# Designing a helical minibinder against a phage DprA-like protein

A phenylalanine at the end of one helix, next to a run of leucine, isoleucine and alanine on another, marked this site on DprA-like DNA processing chain A from unclassified Caudoviricetes. Charged side chains bordered that hydrophobic patch.

Target sequence: MTRVLVTGGRHYEDEQRVILELAKFVARYGETLIVIHGDCPTGADRFANTFCETFKVPMLKWPAKWDQFGKSAGYRRNAHMLKYGQPTHGLVFPGGEGTAHMRKLMEDDGDIDVCVIP

Starting minibinder, 71 residues: MRETLARVRRRLEEDPNLTREQLEQIILTLADVLFRLPTDPEAVEGMTPAEEAEISAEARRLMRIAVDRLD

Structure prediction before any mutation:
Amino acid sequence: MTRVLVTGGRHYEDEQRVILELAKFVARYGETLIVIHGDCPTGADRFANTFCETFKVPMLKWPAKWDQFGKSAGYRRNAHMLKYGQPTHGLVFPGGEGTAHMRKLMEDDGDIDVCVIP
Amino acid sequence: MRETLARVRRRLEEDPNLTREQLEQIILTLADVLFRLPTDPEAVEGMTPAEEAEISAEARRLMRIAVDRLD
């Protein structure tokens, strides 16, 4: 089963690039594909969410608990996505500190095929 | 929509020299069709649910062909 974790900045604007990259995963992995993302209402997460709703790809959404953990909620959510989502692949779109944190977690894991989009 | 899909199908079937950039544009065109079916009442005006399903299935089939050629 293929589980691709999408991460990227909340200000990332290139929806066409997100569509193209996720379409490649759908074509390659088909019915076994699941998309994991942080459920941010903007940026790469929003574009991935819209793609999966349109193309009927199963999703695992991991919103940050800002009310409970404040400014550390994003980093905690990233750790949970790795631990419980168990991604097999990573798609990293341009972003800030949270994106860099998620990328490092996946790269340090050693068993995740991480694709960084410039 | 039907004419768009027919044109895309012909390009994929008959043009072995489509560039990566052209294939990407085909994928985006097909994605637009799939986005508009449930969201644009003017685009589906006069279509039955069966016709919408046929267009959706053909767009997904062509998208897979285009993506496979990117690889």

All structures and binding outcomes here were predictions, and none was checked by experiment. Each variant was compared with the parent sequence, meaning the best design at that point. Substitutions always refer to the binder, which initially met the target through its second and third helices.

## The patch around target Ile19 and Phe55

The first variant carried p.Ala31Val, in helix 2, where alanine only grazed target Ile19 and Phe55. Its predicted affinity exceeded that of the starting design, and it became the parent sequence. Valine rested against both residues, probably filling space that alanine left empty, although binder Phe35 lost touch with target Ile19.

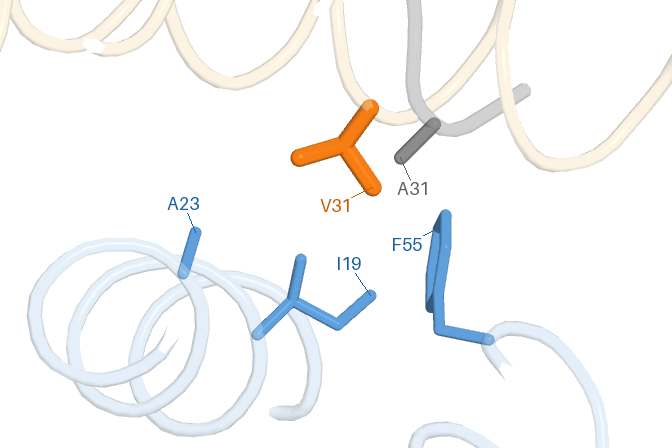
Binder p.Ala31Val beside target Ile19, Ala23 and Phe55, with the old side chain gray, the new one orange and target residues blue. Dashes in these pictures mark polar contacts in a single prediction; the description keeps to bonds found in a majority of the models.

Next came p.Leu34Ile and p.Leu70Phe; Leu34 lay against target Phe55, and Leu70, in helix 3, brushed target Lys24. The bottom line was essentially unaffected predicted binding, so the parent stood. Isoleucine kept the Phe55 contact and phenylalanine leaned on Lys24, but binder Leu28 left target Ile19, perhaps offsetting any gain.

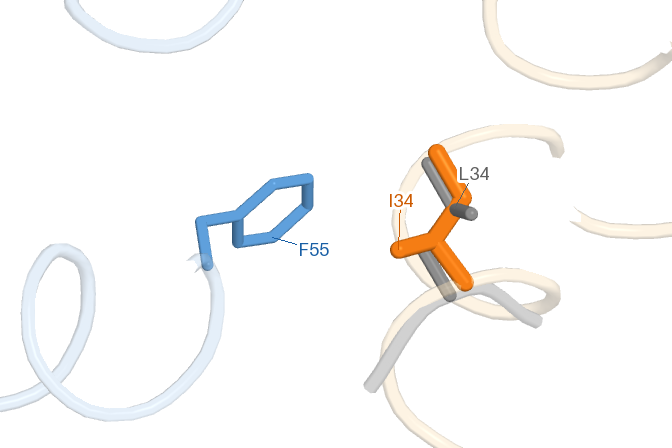
Binder p.Leu34Ile beside target Phe55.

When p.Val31Leu replaced the valine bridging target Ile19 and Phe55, the computed verdict was no real change, and valine stayed. Leucine traded Ile19 for target Ala23, while binder Leu28 and Leu34 lost their contacts with Ile19 and Phe55, respectively. The extra length seemed merely to redistribute the packing.

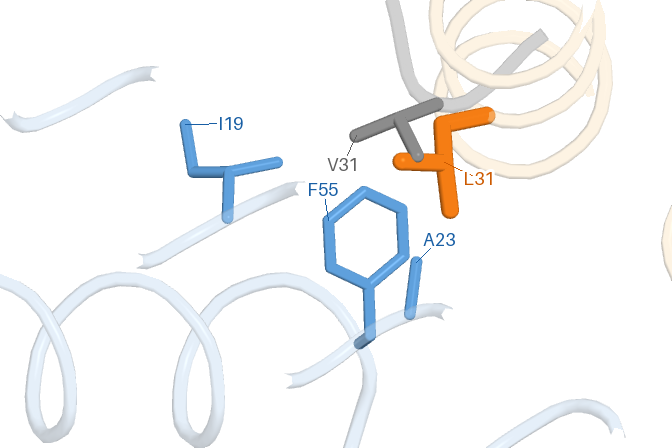
Binder p.Val31Leu among target Ile19, Ala23 and Phe55.

The pair p.Val31Met and p.Phe35Leu altered the same valine and a ring lying on target Thr54 and Phe55. Predicted binding was impaired, and the pair was dropped. The complex could not be modelled reliably, which left no contacts to explain the loss.

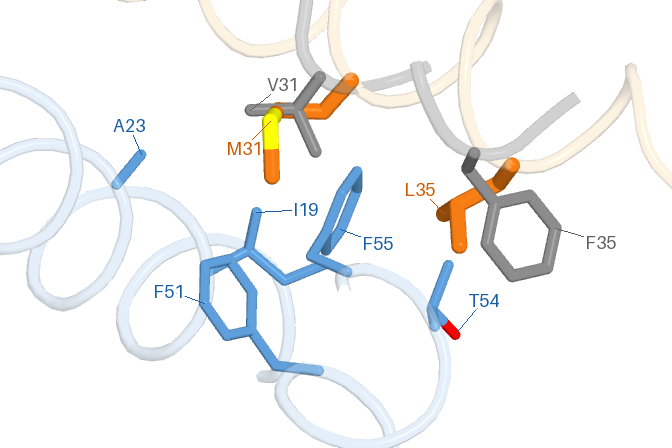
Binder p.Val31Met and p.Phe35Leu near target Ile19, Phe51, Thr54 and Phe55.

Then p.Phe35Lys replaced that ring, while p.Met63Val shortened a helix 3 residue that skimmed target Ala23 and Val26. Afterwards the predicted affinity was higher, and both substitutions entered the parent sequence. In a shifted pose, Lys35 formed a salt bridge with target Glu15 and lay along Thr54. Binder Val63 and Arg60 met target Phe55, and binder Val67 reached target Ala23. Lysine, a greasy stem with a charged tip, plausibly suited the edge of the patch, though neither substitution was tested alone.

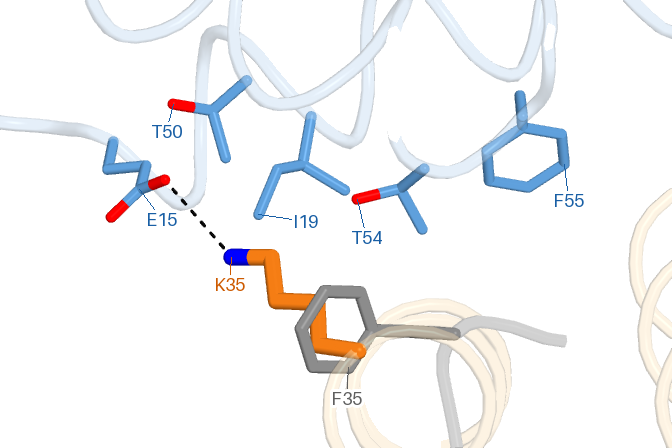
Binder p.Phe35Lys near target Glu15, Thr54 and Phe55.

## Helices 2 and 3 and the charged borders

The substitutions p.Val63Leu, p.Arg64Leu and p.Asp71Gln changed residues that touched target Phe55, touched target Ala27 and formed a salt bridge with target Arg28, respectively. The predicted affinity trailed that of the parent by a wide margin, and none was kept. Both leucines preserved the existing contacts, but neutral Gln71 hardly reached Arg28, making the lost charge pair a likely contributor.

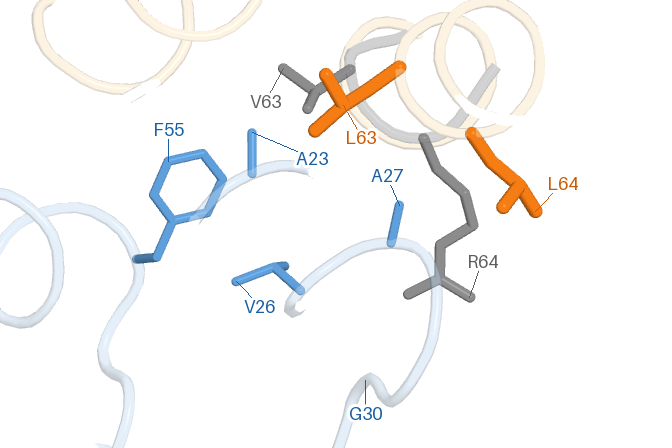
Binder p.Val63Leu and p.Arg64Leu near target Ala23, Val26, Ala27 and Phe55.

In helix 2, p.Glu24Asp came with p.Thr39Leu. Glu24 paired with target Arg17 and lay on target Leu20, whereas Thr39 had no stable partner. The result was poorer predicted binding, and the parent stood. Asp24 retained Leu20 but apparently fell short of Arg17, and Leu39 found nothing to hold.

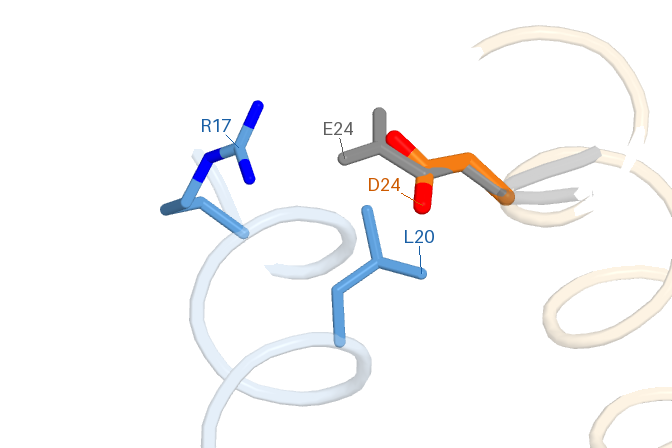
Binder p.Glu24Asp beside target Arg17 and Leu20.

With p.Lys35Phe and p.Val63Ala, the binder gave up the lysine touching target Glu15 and Thr54 and the valine on target Phe55. The computed verdict was severe impairment, and both were discarded. No dependable pose emerged; losing a salt bridge and a hydrophobic contact together may have been responsible.

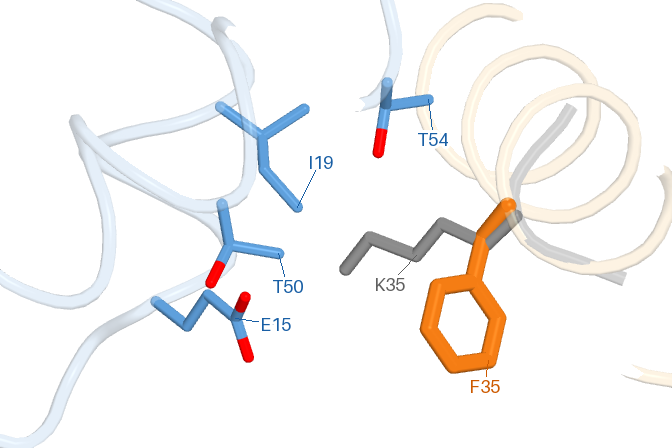
Binder p.Lys35Phe, laid onto the parent's pose, near target Glu15, Ile19 and Thr54.

Next, p.Glu24Asp alone shortened the glutamate that reached target Arg17 and Leu20. Predicted binding was impaired, so glutamate stayed. Again the Leu20 contact survived and the salt bridge did not, suggesting that in this pose the same charge on a shorter side chain could not span the gap.

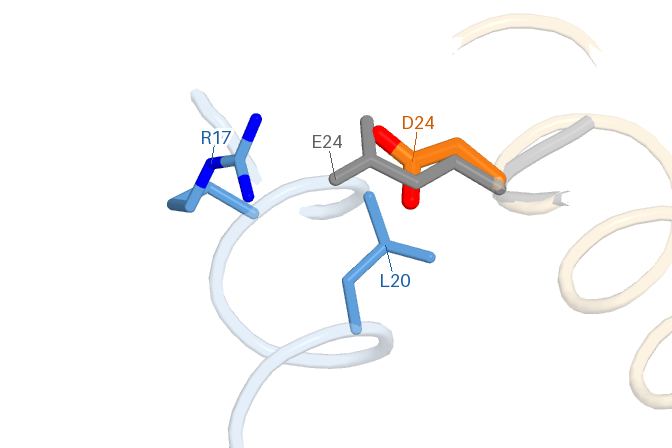
Binder p.Glu24Asp with target Arg17 and Leu20.

The pair p.Arg64Met and p.Asp71Val removed the arginine on target Ala27 and the aspartate paired with target Arg28. The predicted affinity was much lower, and the parent was retained. Methionine touched target Val26 as well as Ala27, but Val71 made no lasting contact. Added hydrophobic contact apparently could not make up for removing these charged residues.

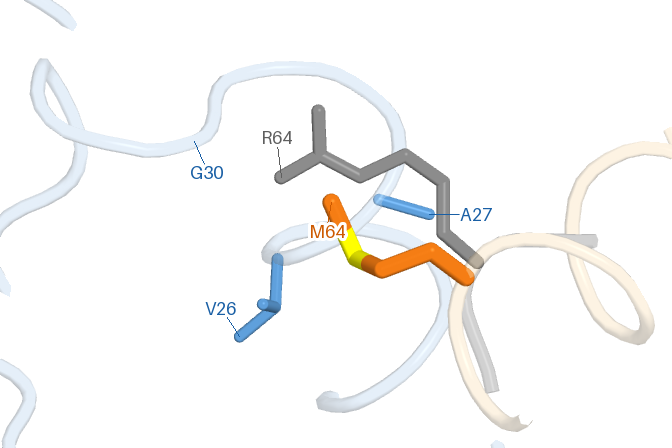
Binder p.Arg64Met near target Val26, Ala27 and Gly30.

The substitution p.Ala50Glu changed a helix 3 position with no consistent target contact. The predicted affinity roughly equalled that of the parent, which was kept. Glutamate also stayed clear of the target, presumably leaving its charge with little influence.

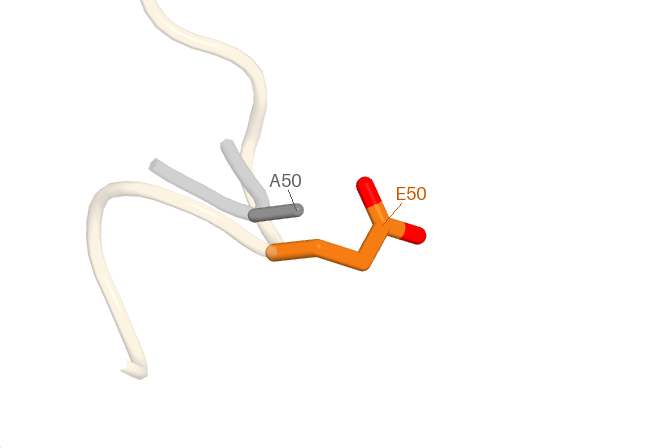
Binder p.Ala50Glu, with no target residue close enough to be drawn.

Another variant combined p.Lys35Met with p.Val63Ala, replacing the partner of target Glu15 and Thr54 and the partner of target Phe55. The bottom line was far poorer predicted binding, and it was set aside. Its placement on the target was uncertain. Methionine resembles lysine without the charge, but p.Val63Ala was present in both variants that removed Lys35, so the cost could not be assigned.

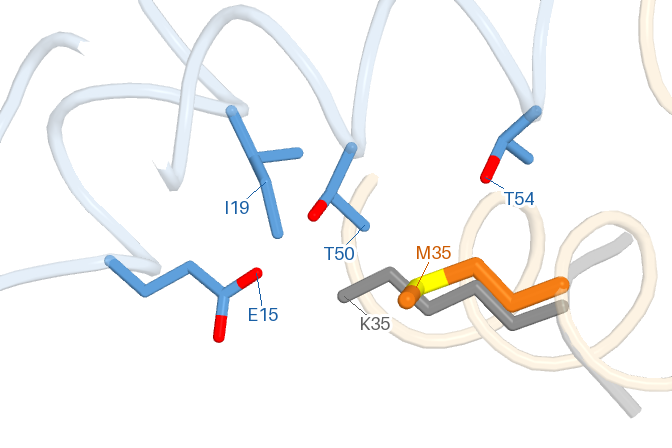
Binder p.Lys35Met, laid onto the parent's pose, near target Glu15, Ile19 and Thr54.

Then p.Arg11Gln, p.Glu24Asp and p.Pro38Ala were introduced together. Arg11, in helix 1, and Pro38, in helix 2, had no regular target contact, while Glu24 still engaged target Arg17 and Leu20. The computed verdict was a large improvement, and this became the parent sequence.

The binder moved: Asp24 kept target Leu20 and now paired with target Lys24, Ala38 grazed target Thr54, and Gln11 remained out of contact. Binder Ile27 gained target Lys24, binder Val67 gained target Arg28, and binder Lys35 went from Thr54 to target Phe55, which binder Arg60 and Val63 left. Since aspartate alone had lowered predicted binding, the gain needed at least one of its companions. Removing proline may have let helix 2 settle differently, but that was not isolated.

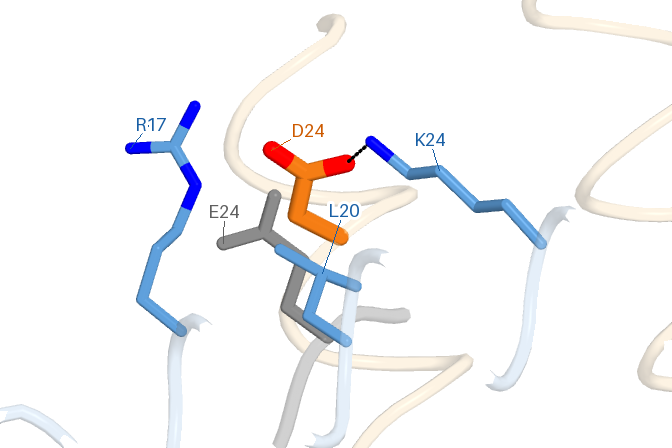
Binder p.Glu24Asp among target Arg17, Leu20 and Lys24.

## The rim at target Thr54 and the face around target Lys24

On this new parent, p.Leu34Val and p.Arg64Trp changed a leucine lying on target Phe55 and an arginine just reaching target Ala27. Predicted binding was badly impaired, and neither was adopted. With no trustworthy pose, lost reach at position 34 and excess bulk at 64 both remained possible explanations.

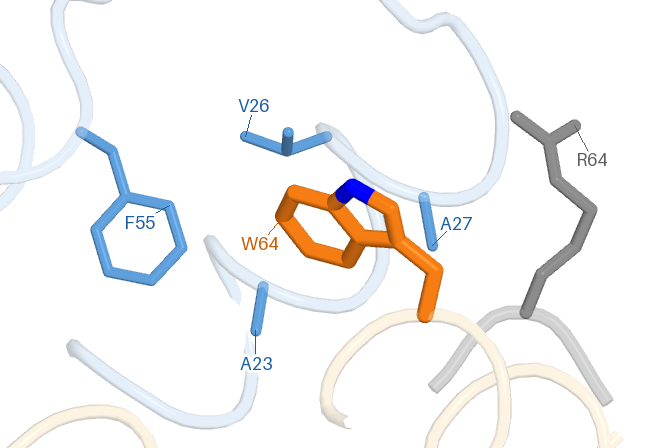
Binder p.Arg64Trp near target Ala23, Val26, Ala27 and Phe55.

By itself, p.Thr39Leu replaced a threonine that lightly touched target Thr54. The predicted affinity was much lower, so threonine stayed. The model could not place the binder with confidence, and so faint an original contact did not explain the loss. A larger, nonpolar side chain may have fitted this rim poorly.

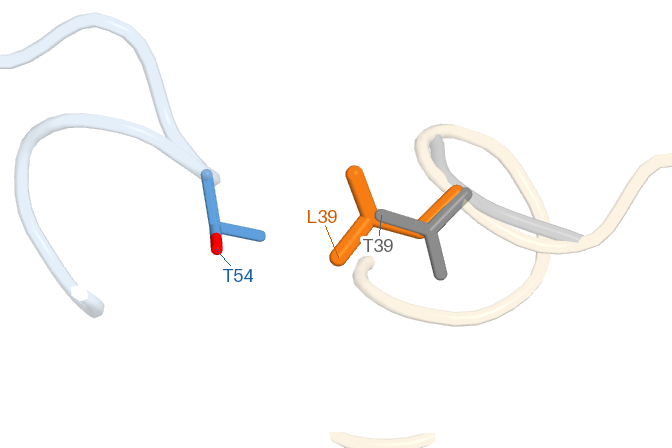
Binder p.Thr39Leu, laid onto the parent's pose, beside target Thr54.

The pair p.Asp24Ser and p.Val67Ala changed the aspartate engaging target Leu20 and Lys24 and the valine set against target Lys24, Ala27 and Arg28. The predicted affinity fell far short of the parent's, and both were dropped. In an altered pose, serine kept only Leu20 and alanine touched only target Ala23. Binder Ile27 left target Lys24, and binder Arg20 approached that like charge. Binder Lys35 exchanged target Phe55 for Glu15, and binder Leu34 gained target Thr54, but these contacts apparently could not offset the weakened hold around Lys24.

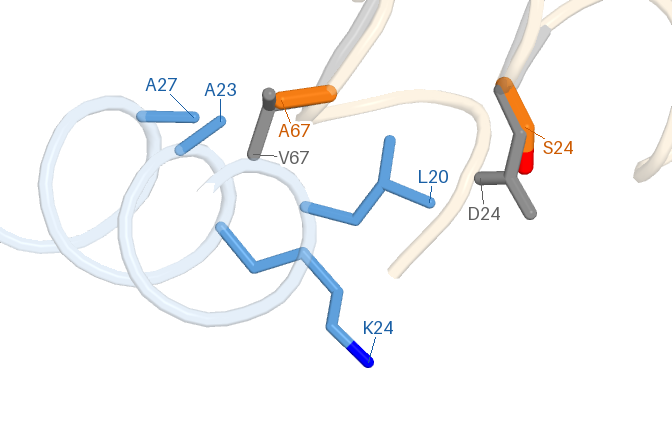
Binder p.Val67Ala and p.Asp24Ser, with the old binder laid onto the new pose, near target Leu20, Ala23, Lys24 and Ala27.

Next, p.Val31Met, p.Ala38Ser and p.Thr39Ser changed the valine on target Ile19 and Phe55 and the residues skimming target Thr54. Overall, predicted binding was about unaffected, and the parent stood. Methionine added target Ala23 and Phe51, both serines still brushed Thr54, and binder Lys35 regained it. As with leucine earlier, extra size at position 31 brought no evident benefit.

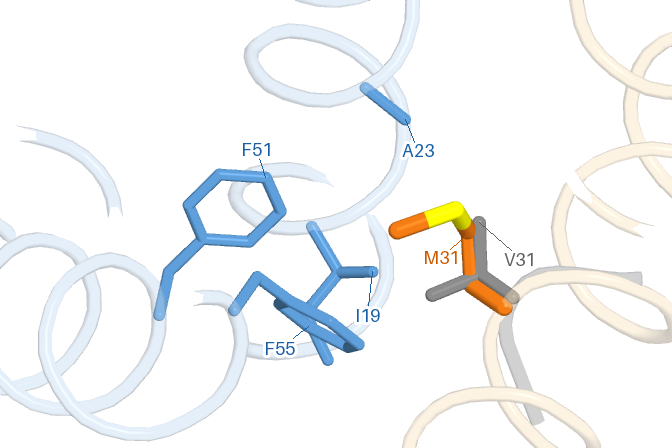
Binder p.Val31Met among target Ile19, Ala23, Phe51 and Phe55.

When p.Glu52Lys reversed a helix 3 charge that had no persistent target partner, the computed verdict was little change, and glutamate stayed. Lysine found no partner either, which probably explained the tolerance, although binder Leu34 slipped off target Phe55.

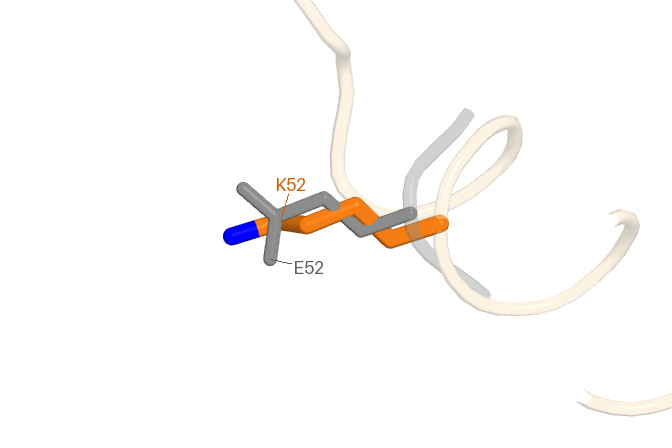
Binder p.Glu52Lys, with no target residue near enough to be drawn.

The substitutions p.Asp24Phe, p.Leu28Thr and p.Arg64Trp replaced the partner of target Leu20 and Lys24, a leucine covering target Ile19 and Leu20, and the arginine grazing target Ala27. Predicted binding was severely impaired, and none was retained. The binder repositioned, with Phe24 on target Gln16 and Ile19, Thr28 on target Phe55 and Trp64 on target Lys24. Binder Ile27, Val31 and Leu34 lost target Lys24, Ile19 and Phe55, respectively. The new contacts seemed a poor exchange for the salt bridge and the original hydrophobic fit.

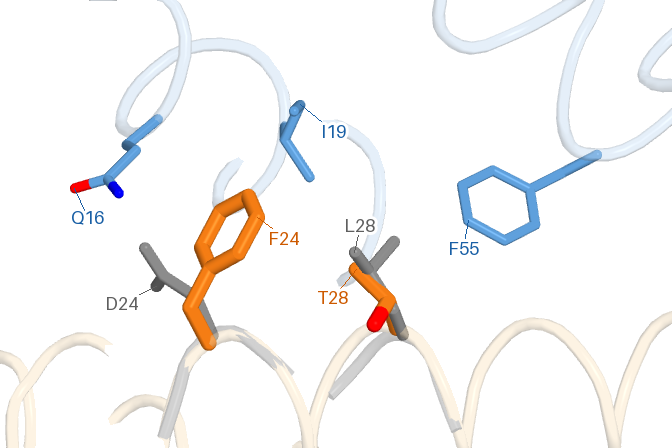
Binder p.Asp24Phe and p.Leu28Thr, with the old binder laid onto the new pose, near target Gln16, Ile19 and Phe55.

## What the target wants from a binder

The best design carried p.Arg11Gln, p.Glu24Asp, p.Ala31Val, p.Phe35Lys, p.Pro38Ala and p.Met63Val. It was predicted to bind far better than the starting design, with a confidently modelled interface.

Final sequence: MRETLARVRRQLEEDPNLTREQLDQIILTLVDVLKRLATDPEAVEGMTPAEEAEISAEARRLVRIAVDRLD

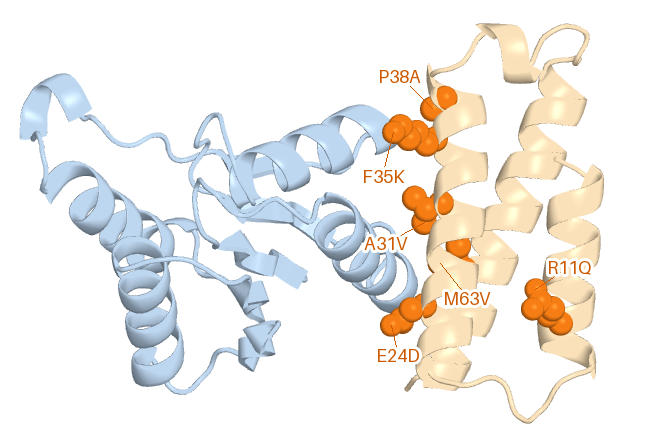
The final complex, with the target pale blue, the binder pale orange and side chains that differ from the start shown as orange spheres.

The predictions favored medium-sized aliphatic side chains over the target's hydrophobic patch: binder Ile27 and Leu28 on target Leu20, binder Leu28 and Val31 on target Ile19, and binder Val31, Leu34 and Lys35 on target Phe55. Valine was enough at position 31. Binder Val67 and Leu70 covered target Lys24, with Val67 extending to target Ala27 and Arg28.

At the borders, the predictions favored acids: binder Asp71 facing target Arg28, and binder Asp24 facing target Lys24. The latter depended on the pose reached with Gln11 and Ala38; before that, glutamate paired with target Arg17 did better. Small residues suited binder positions 38 and 39, while positions 50 and 52 tolerated charge changes.

The clearest things to avoid were leucine at binder position 39 and shortening binder Glu24 on its own. Predicted binding also fell sharply whenever binder Arg64 or Asp71 was replaced, Lys35 or Asp24 lost its charge, or Val63 or Val67 shrank to alanine, although those warnings all came from combined substitutions.